# A nanobody against the Reticulon 4 receptor: design review

The target was the Reticulon 4 receptor, possibly a single domain of it: TLPGWRVPAVGRTCPLARGASCPGACVCYSEPKITISCQQQGLTAIPTEIPIQSQRIFLHNNRITLVRATSFTSCRNMTILWIHSNNISLIEPGAFYGLTKLEELDLSDNTNLKSINPVTFRGLVHLHTLHLDRCGLLELSTGLFRGLFSLQYLYLQDNNLQILLVHRRAFHDLGKVMTLYLFNNNLTVLTGDTMAPLVSLQYLRLNGKKKKKKCKKCSEKNV

The starting design was a nanobody (VHH): QVQLQESGGGLVMTGGSLRLSCAVSGRTLGINAAAWFRQAPGKEREFVSGMRWSNGRTYSADSVKDRFTISRDKTKNTVYLQMNSLKPEDTAVYYCAAGPHLRHYYEGHLSAVDYWGQGTQVTVSS

Predicted structure:
Amino acid sequence: TLPGWRVPAVGRTCPLARGASCPGACVCYSEPKITISCQQQGLTAIPTEIPIQSQRIFLHNNRITLVRATSFTSCRNMTILWIHSNNISLIEPGAFYGLTKLEELDLSDNTNLKSINPVTFRGLVHLHTLHLDRCGLLELSTGLFRGLFSLQYLYLQDNNLQILLVHRRAFHDLGKVMTLYLFNNNLTVLTGDTMAPLVSLQYLRLNGKKKKKKCKKCSEKNV
Amino acid sequence: QVQLQESGGGLVMTGGSLRLSCAVSGRTLGINAAAWFRQAPGKEREFVSGMRWSNGRTYSADSVKDRFTISRDKTKNTVYLQMNSLKPEDTAVYYCAAGPHLRHYYEGHLSAVDYWGQGTQVTVSS
């Protein structure tokens, strides 16, 4: 009678039935979306047997250190990946290749990440939401956000970004971004050239200071 | 299949109170968040208040946090929104929502919402 938690049985029919199994540390279910819930299990690595039809994968609050190029190779239907609050220090190039249905990627609170290869997000044409807050990032290189034409929400707060290391074209393709959080970095000014592509921007927050730039709905939240 | 059915909406005077109910039926594997959203005419759907089902922890949008309270009755599989000190700007269709996680609902990101109710109209008159 009450909503409750159930551990899905291994070998359930569609869509986890044939040739697919739930990783032993995870809870897997198929309704309404094929979901692999592995959060808060003490994992040190991404499980190798993630079902190929997975639509949502929750790996947050573990101790994962590495995202290998092969970690999500078969997950072409994935729309949500949460892997925040881990110990990731390296994302291998190609780790998200082919995830053309991915809509939300949360890599936040991986404080030892520090840098991201410029091709890491290439091809994520349907990505709407990207969390990179609290990742120790020092720079935003050319090409990091290239091709993210659908991106609406970009969270970069609580990093170590400095104005000279945010490349002029870092935001070039982000014509649909409506929310950009940059607070708690070493950013004291906005350059017009860097910000010019953000033609849809509605919410902008800078490094703890209340500086507004071409934003009608900018609000100050200490979150 | 999970179904959410809202009730309790209606017309109320400024300063009045309403209690919305959301009955949850069906197989609920994977549900650990329940929330209320609202949508005024011409505006985007916005988060009002939410609850993590497993531990009862709640939070509410700043605009309503001292006037609205989310609660539950586990025996009836029902989520409530108690709305006090109602203002004309609270006029909207109110929707019950459920899904695996409450994270990001308050930022307006609806991608983790699995189930929506049909909505119930609340009208606050002067």
């Amino acid at each position: 009678t009450l909503p409750g938690w159930r551990v899905p049985a291994v070998g359930r029919t569609c869509p986890l039935a044939r040739g697919a199994s739930c990783p032993g540390a995870c809870v897997c279910y198929s309704e309404p979306k094929i979901t692999i819930s592995c959060q808060q299990q003490g994992l040190t690595a991404i499980p190798t047997e993630i079902p190929i039809q997975s639509q949502r994968i929750f790996l947050h609050n573990n101790r994962i250190t590495l995202v290998r190029a092969t970690s999500f190779t078969s997950c072409r239907n994935m729309t949500i990946l949460w892997i925040h609050s881990n110990n990731i220090s390296l994302i291998e190039p190609g780790a998200f290749y082919g995830l053309t249905k991915l809509e939300e990627l949360d890599l936040s609170d991986n404080t030892n990440l520090k840098s991201i290869n410029p091709v890491t997000f290439r091809g994520l044409v349907h990505l709407h939401t990207l969390h990179l807050d609290r990742c120790g990032l020092l720079e935003l290189s050319t090409g990091l956000f290239r091709g993210l034409f659908s991106l609406q929400y970009l969270y970069l707060q609580d990093n170590n970004l400095q104005i000279l290391l945010v490349h002029r074209r870092a935001f070039h393709d982000l014509g649909k971004v409506m929310t950009l959080y940059l607070f708690n970095n070493n950013l004291t000014v906005l350059t017009g050239d860097t910000m010019a592509p953000l033609v849809s921007l509605q919410y902008l927050r800078l490094n703890g200071k209340k500086k507004k730039k071409k934003c009608k709905k900018c609000s100050e939240k200490n979150v | 299949q999970v179904q959410l059915q809202e009730s309790g909406g209606g017309l109320v005077m400024t300063g009045g109170s309403l209690r919305l109910s959301c009955a949850v039926s069906g197989r609920t594997l994977g549900i650990n968040a329940a929330a209320w959203f609202r949508q005024a005419p011409g505006k985007e759907r916005e988060f009002v208040s939410g609850m993590r089902w497993s531990n009862g922890r709640t939070y509410s949008a700043d605009s309503v946090k001292d006037r609205f309270t989310i609660s539950r009755d586990k025996t009836k599989n029902t989520v409530y929104l108690q709305m006090n000190s109602l203002k004309p700007e609270d006029t909207a269709v109110y929707y019950c929502a459920a899904g695996p996680h409450l994270r990001h609902y308050y930022e307006g990101h609806l991608s983790a919402v699995d189930y929506w109710g049909q909505g119930t109209q609340v009208t606050v008159s002067s």

Residues are numbered sequentially along each chain, not by an antibody scheme. The structures and binding effects described here, however plausible, were computed rather than measured.

The nanobody lay against the target's strands mainly through CDR3. Binder P100, H101, H104 and H109 covered an aromatic stretch formed by target F58, W82, H131, Y153 and Y155, while binder R103 and D114 made salt bridges with target D106 and R56, respectively. Each design was made from and compared with the reference, meaning the best design so far.

## CDR2 and the CDR3 face

W53F changed a CDR2 tryptophan that had no steady contact with the target. The design ranked better and became the reference. Phenylalanine made no steady contact either, although the pose shifted and binder R103 left target H84. The contacts did not explain the gain.

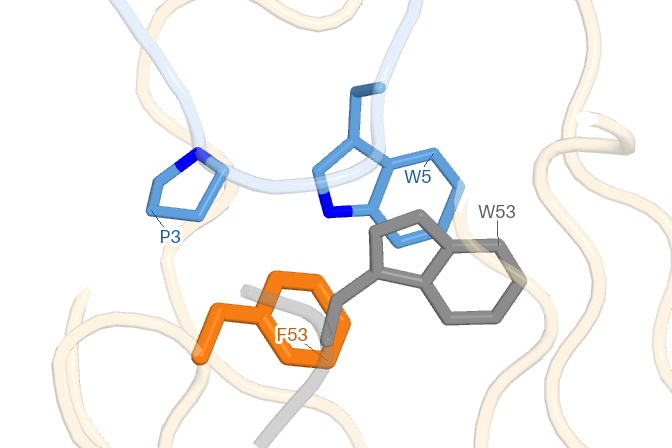
W53F with target P3 and W5, showing the old side chain in gray, the new one in orange and target residues in blue. Here and below, any dashes link polar atoms that lie close in one sampled model; some don't hold up in repeat predictions, and the text doesn't count them.

F53W+H101G+D114Y+Y115N restored the tryptophan and altered CDR3. Binder H101 had rested on target H60 and W82, binder D114 had paired with target R56, and both D114 and Y115 had touched target P32. This design was predicted to bind more tightly and was carried forward. In a shifted pose, binder Y114 lay against target Y29, T35 and F58 and hydrogen-bonded to S37. Binder G101 only grazed target W82, binder W53 and N115 had no lasting partners, and binder Q1 reached target S30. The tyrosine's packing may have helped, but no mutation was isolated.

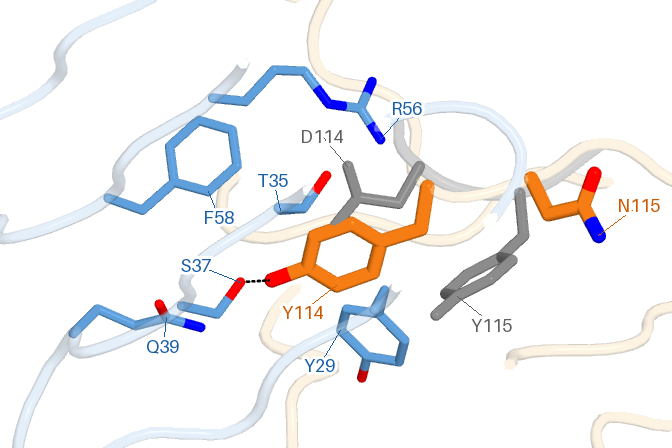
D114Y+Y115N with target Y29, T35, S37, R56 and F58.

P100V+E107N+H109Y+S111T replaced residues along CDR3. Binder P100 had sat on target F58 and W82, and binder E107 on target Y155. Binder H109 and S111 had hydrogen-bonded to target Y155 and E104, respectively. The combination ranked far lower and was dropped. It could not be placed reliably on the target, so the damage could not be traced to any one contact.

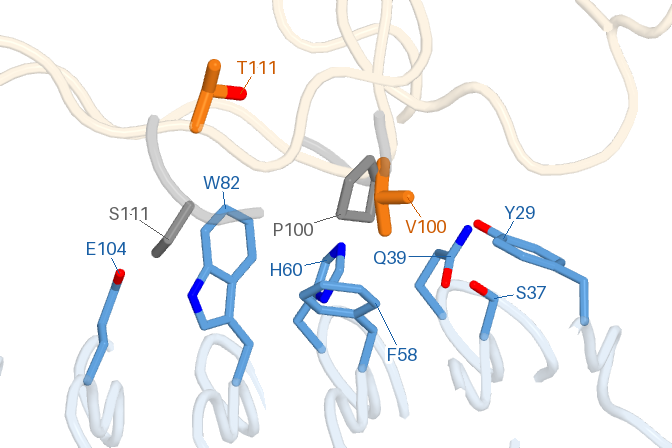
P100V+S111T with target F58, H60, W82 and E104.

Y105L exchanged a CDR3 tyrosine that made no consistent contact with the target. The design underperformed in silico, and tyrosine stayed. Leucine also found no partner, while binder Q1 lost contacts with target S30 and E31. The tyrosine may have supported the loop's shape, though the contacts offered no direct explanation.

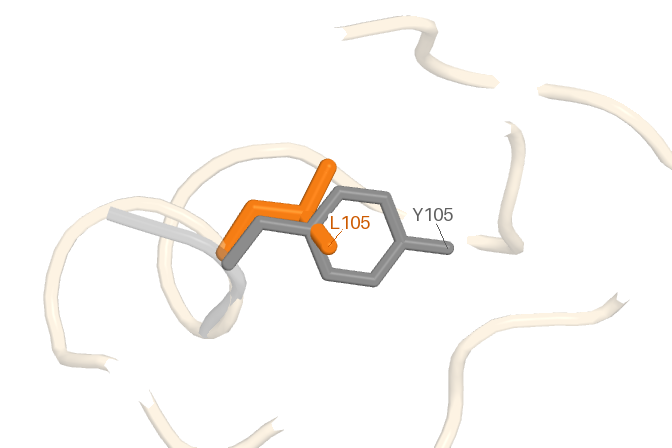
Y105L, with no target residue near enough to be drawn.

P100R replaced the proline that lay on target F58 and W82 and made a backbone hydrogen bond to target H60. Predicted binding was far weaker, so proline was kept. No dependable pose emerged. A long, charged side chain probably suited this aromatic patch poorly, and the loop may also have needed proline's rigidity.

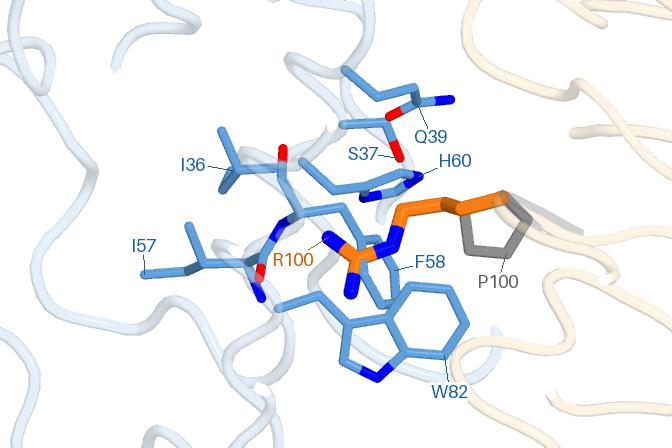
P100R with target S37, Q39, F58, H60 and W82.

H109L removed a histidine that touched target T129 and Y153 and hydrogen-bonded to Y155. It ranked far worse and was set aside. Leucine retained only the contact with target Y153, the pose moved, and binder Q1 came away from target S30. Leucine's side chain cannot form a hydrogen bond, which likely contributed to the loss.

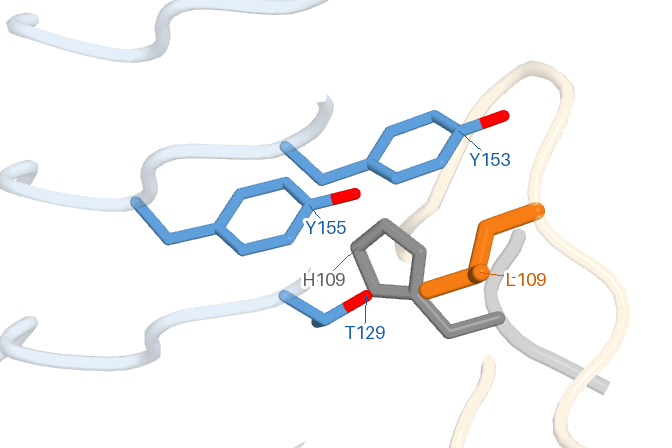
H109L with target T129, Y153 and Y155.

## Around target R56 and F58

R52D+Y114D reversed the charge of a CDR2 residue with no steady target contact and removed the tyrosine lying on target Y29, T35 and F58. The pair outperformed the reference in silico and replaced it. Binder D114 regained its salt bridge with target R56, touched P32 and hydrogen-bonded to Y29, while binder D52 had no stable partner. The pose shifted, bringing binder L29 to target V27 and the backbone of binder S54 to target Q40. The restored charge pair was a plausible contributor, but its effect could not be separated from that of R52D.

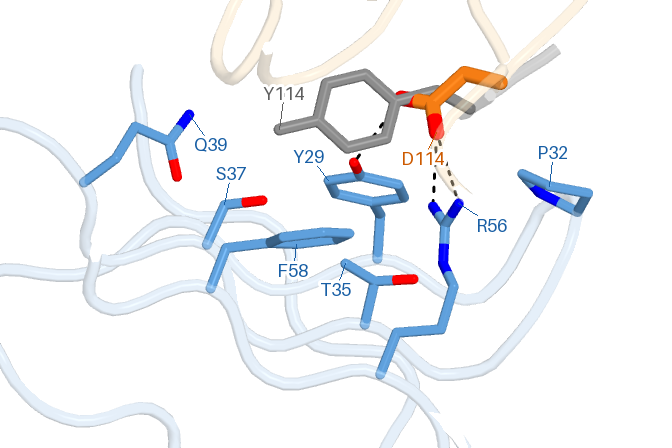
Y114D with target Y29, P32, T35, R56 and F58.

A112D put a carboxylate where alanine had nestled against target F58 and W82. The design was predicted to bind far more weakly and was not kept. Aspartate still touched target W82 but lost F58, and binder R103 lost its bonds to target H84 and D133. The likely cost was burying a charge against aromatic rings that suited a methyl group.

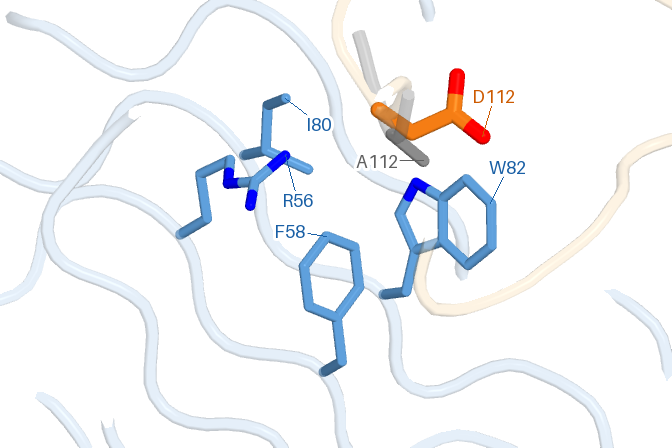
A112D with target R56, F58, I80 and W82.

## CDR1 and the site around target H84

G101H+R103G changed a glycine that brushed target H60 and W82, along with an arginine. That arginine had lain on target W82 and H84, hydrogen-bonded to H84, S85 and S108, and formed a salt bridge with D133. The design ranked far lower, leaving the reference in place. Binder H101 packed against target F58, H60 and W82, but binder G103 hardly reached the target, and the shifted pose broke hydrogen bonds from CDR1 to target Q39. Losing the arginine's network probably mattered, although the histidine may have shared the blame.

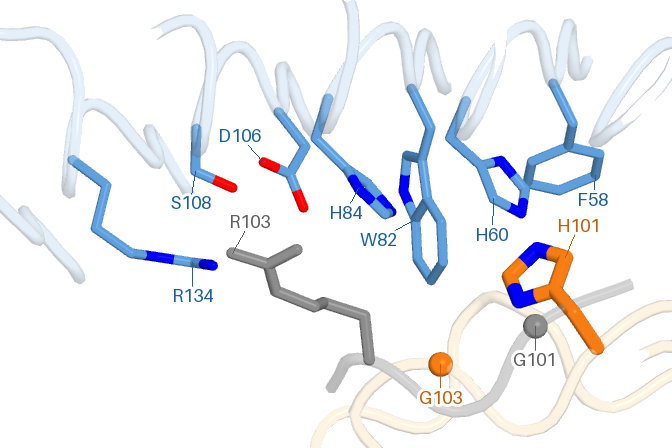
G101H+R103G with target F58, H60, W82, H84 and S108.

N32Y+R103H+H109D+D114N altered the same arginine and the binder residues bonded to target Q39, Y155 and R56. It was predicted to bind far worse and was discarded. No trustworthy pose was found. Disturbing several polar anchors together may have been more than the interface could absorb.

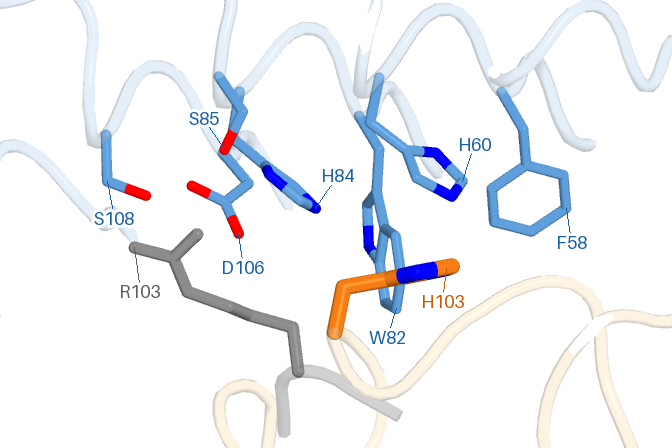
R103H with target W82, H84, S85, D106 and S108.

I31T made a CDR1 residue with no persistent target contact smaller and more polar. The ranking was about the same, and the reference stood. Threonine likewise engaged nothing, which may explain the tolerance, and the loss of contact between binder Q1 and target E31 had no evident cost.

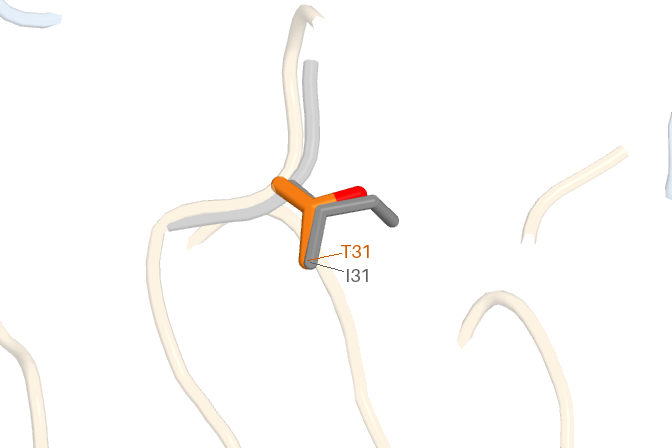
I31T, with no target residue within drawing distance.

R103K substituted lysine for the arginine that spanned target W82, H84, S85, S108 and D133. Predicted binding was essentially unchanged, so arginine remained. Lysine still lay on target W82 and H84, hydrogen-bonded to S108, and formed salt bridges with D106 and D133. This suggested that a long, positive side chain was enough, despite the like charge of target R134 nearby.

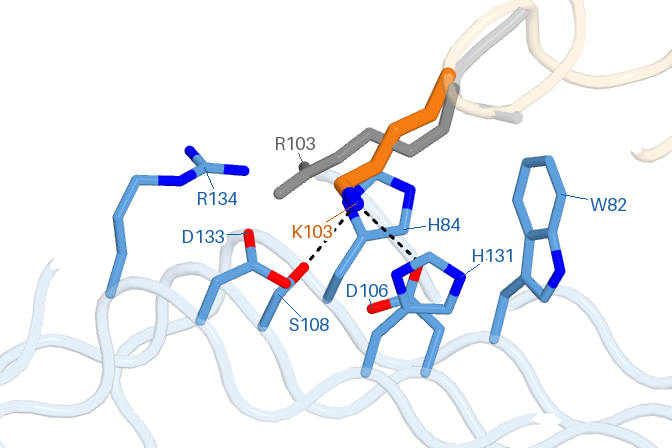
R103K with target W82, H84, D106, S108, D133 and R134.

R27F+N55L+R103Y+V113D combined another replacement of that arginine with mutations across the loops. Binder R27 had leaned on target Y29, binder N55 had no regular partner, and binder V113 had skimmed target P32 and R56. The design underperformed by a wide margin in silico and was dropped. It had no reliable pose to interpret. Loss of the positive charge at binder position 103 was one possible cause among several.

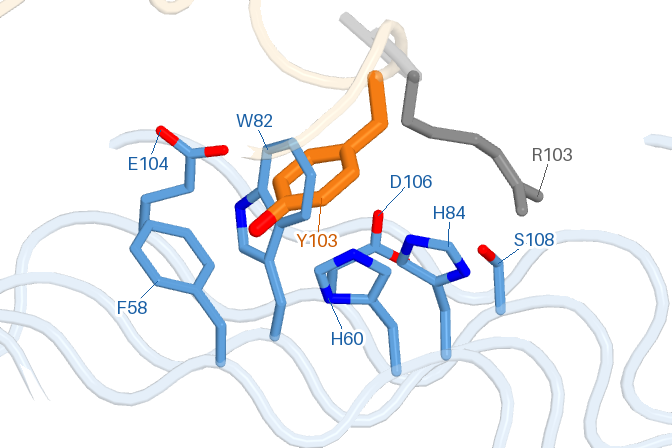
R103Y with target W82, H84, E104, D106 and S108.

G30S added a side chain to a CDR1 glycine whose backbone hydrogen-bonded to target Q39. It ranked about level with the reference and was not adopted. Serine preserved that bond and touched target V27, while binder R103 traded target H84 for D106 and H131. A contact made through the backbone could presumably accommodate either small residue.

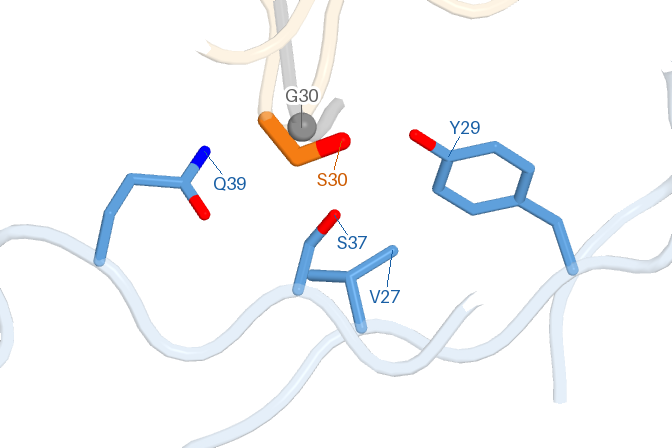
G30S with target V27, Y29, S37 and Q39.

## Target Y153 and Y155

H109F placed a phenyl ring where histidine had rested on target Y153 and hydrogen-bonded to Y155. The design ranked lower, and histidine was retained. Phenylalanine made only glancing contact with target E104 and T129, and binder R103 lost its salt bridge with target D133. Together with H109L, this suggested that neither hydrophobic bulk nor an aromatic ring could replace histidine's polar contact.

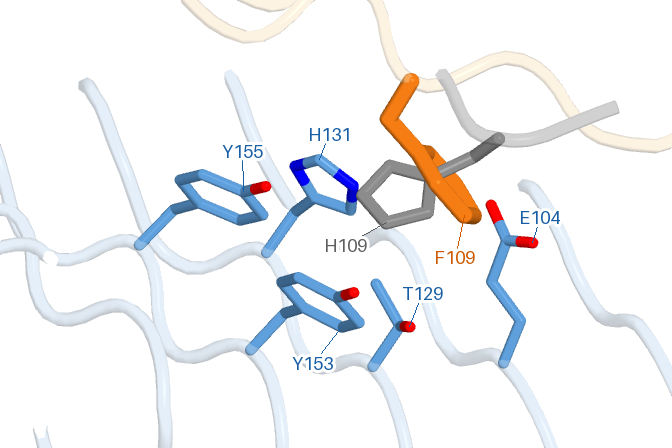
H109F with target E104, T129, H131, Y153 and Y155.

## The interface as a whole

The best design was the one produced by R52D+Y114D: QVQLQESGGGLVMTGGSLRLSCAVSGRTLGINAAAWFRQAPGKEREFVSGMDWSNGRTYSADSVKDRFTISRDKTKNTVYLQMNSLKPEDTAVYYCAAGPGLRHYYEGHLSAVDNWGQGTQVTVSS

It differed from the start by R52D+H101G+Y115N, ranked far better than the start, and had a confidently predicted interface. None of these mutations was tested alone, and none of the new residues made more than light contact, so their benefit may have been indirect.

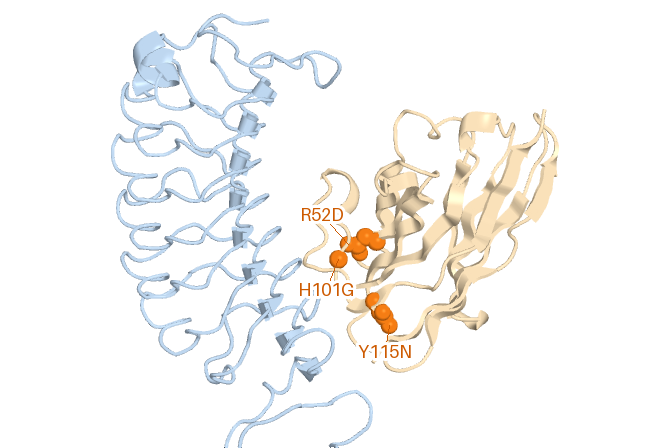
The final complex, with the target in pale blue, the binder in pale orange and side chains that differ from the start as orange spheres.

The predictions favored a binder that covered target F58 and W82 with compact, nonpolar residues, as binder P100 and A112 did. They also favored arginine or lysine at binder position 103, facing target D106 and D133, and a hydrogen-bonding histidine at binder position 109, facing target Y155. Binder H104, S111 and D114 added polar contacts with target D106, E104 and R56, and CDR1 held target Q39, although the value of these contacts was never isolated. Binder positions 30 and 31 tolerated small polar residues. The predictions argued against arginine at binder position 100, aspartate at 112 and nonpolar replacements at 109, and against assuming that a residue without target contacts, such as binder Y105, is free to change.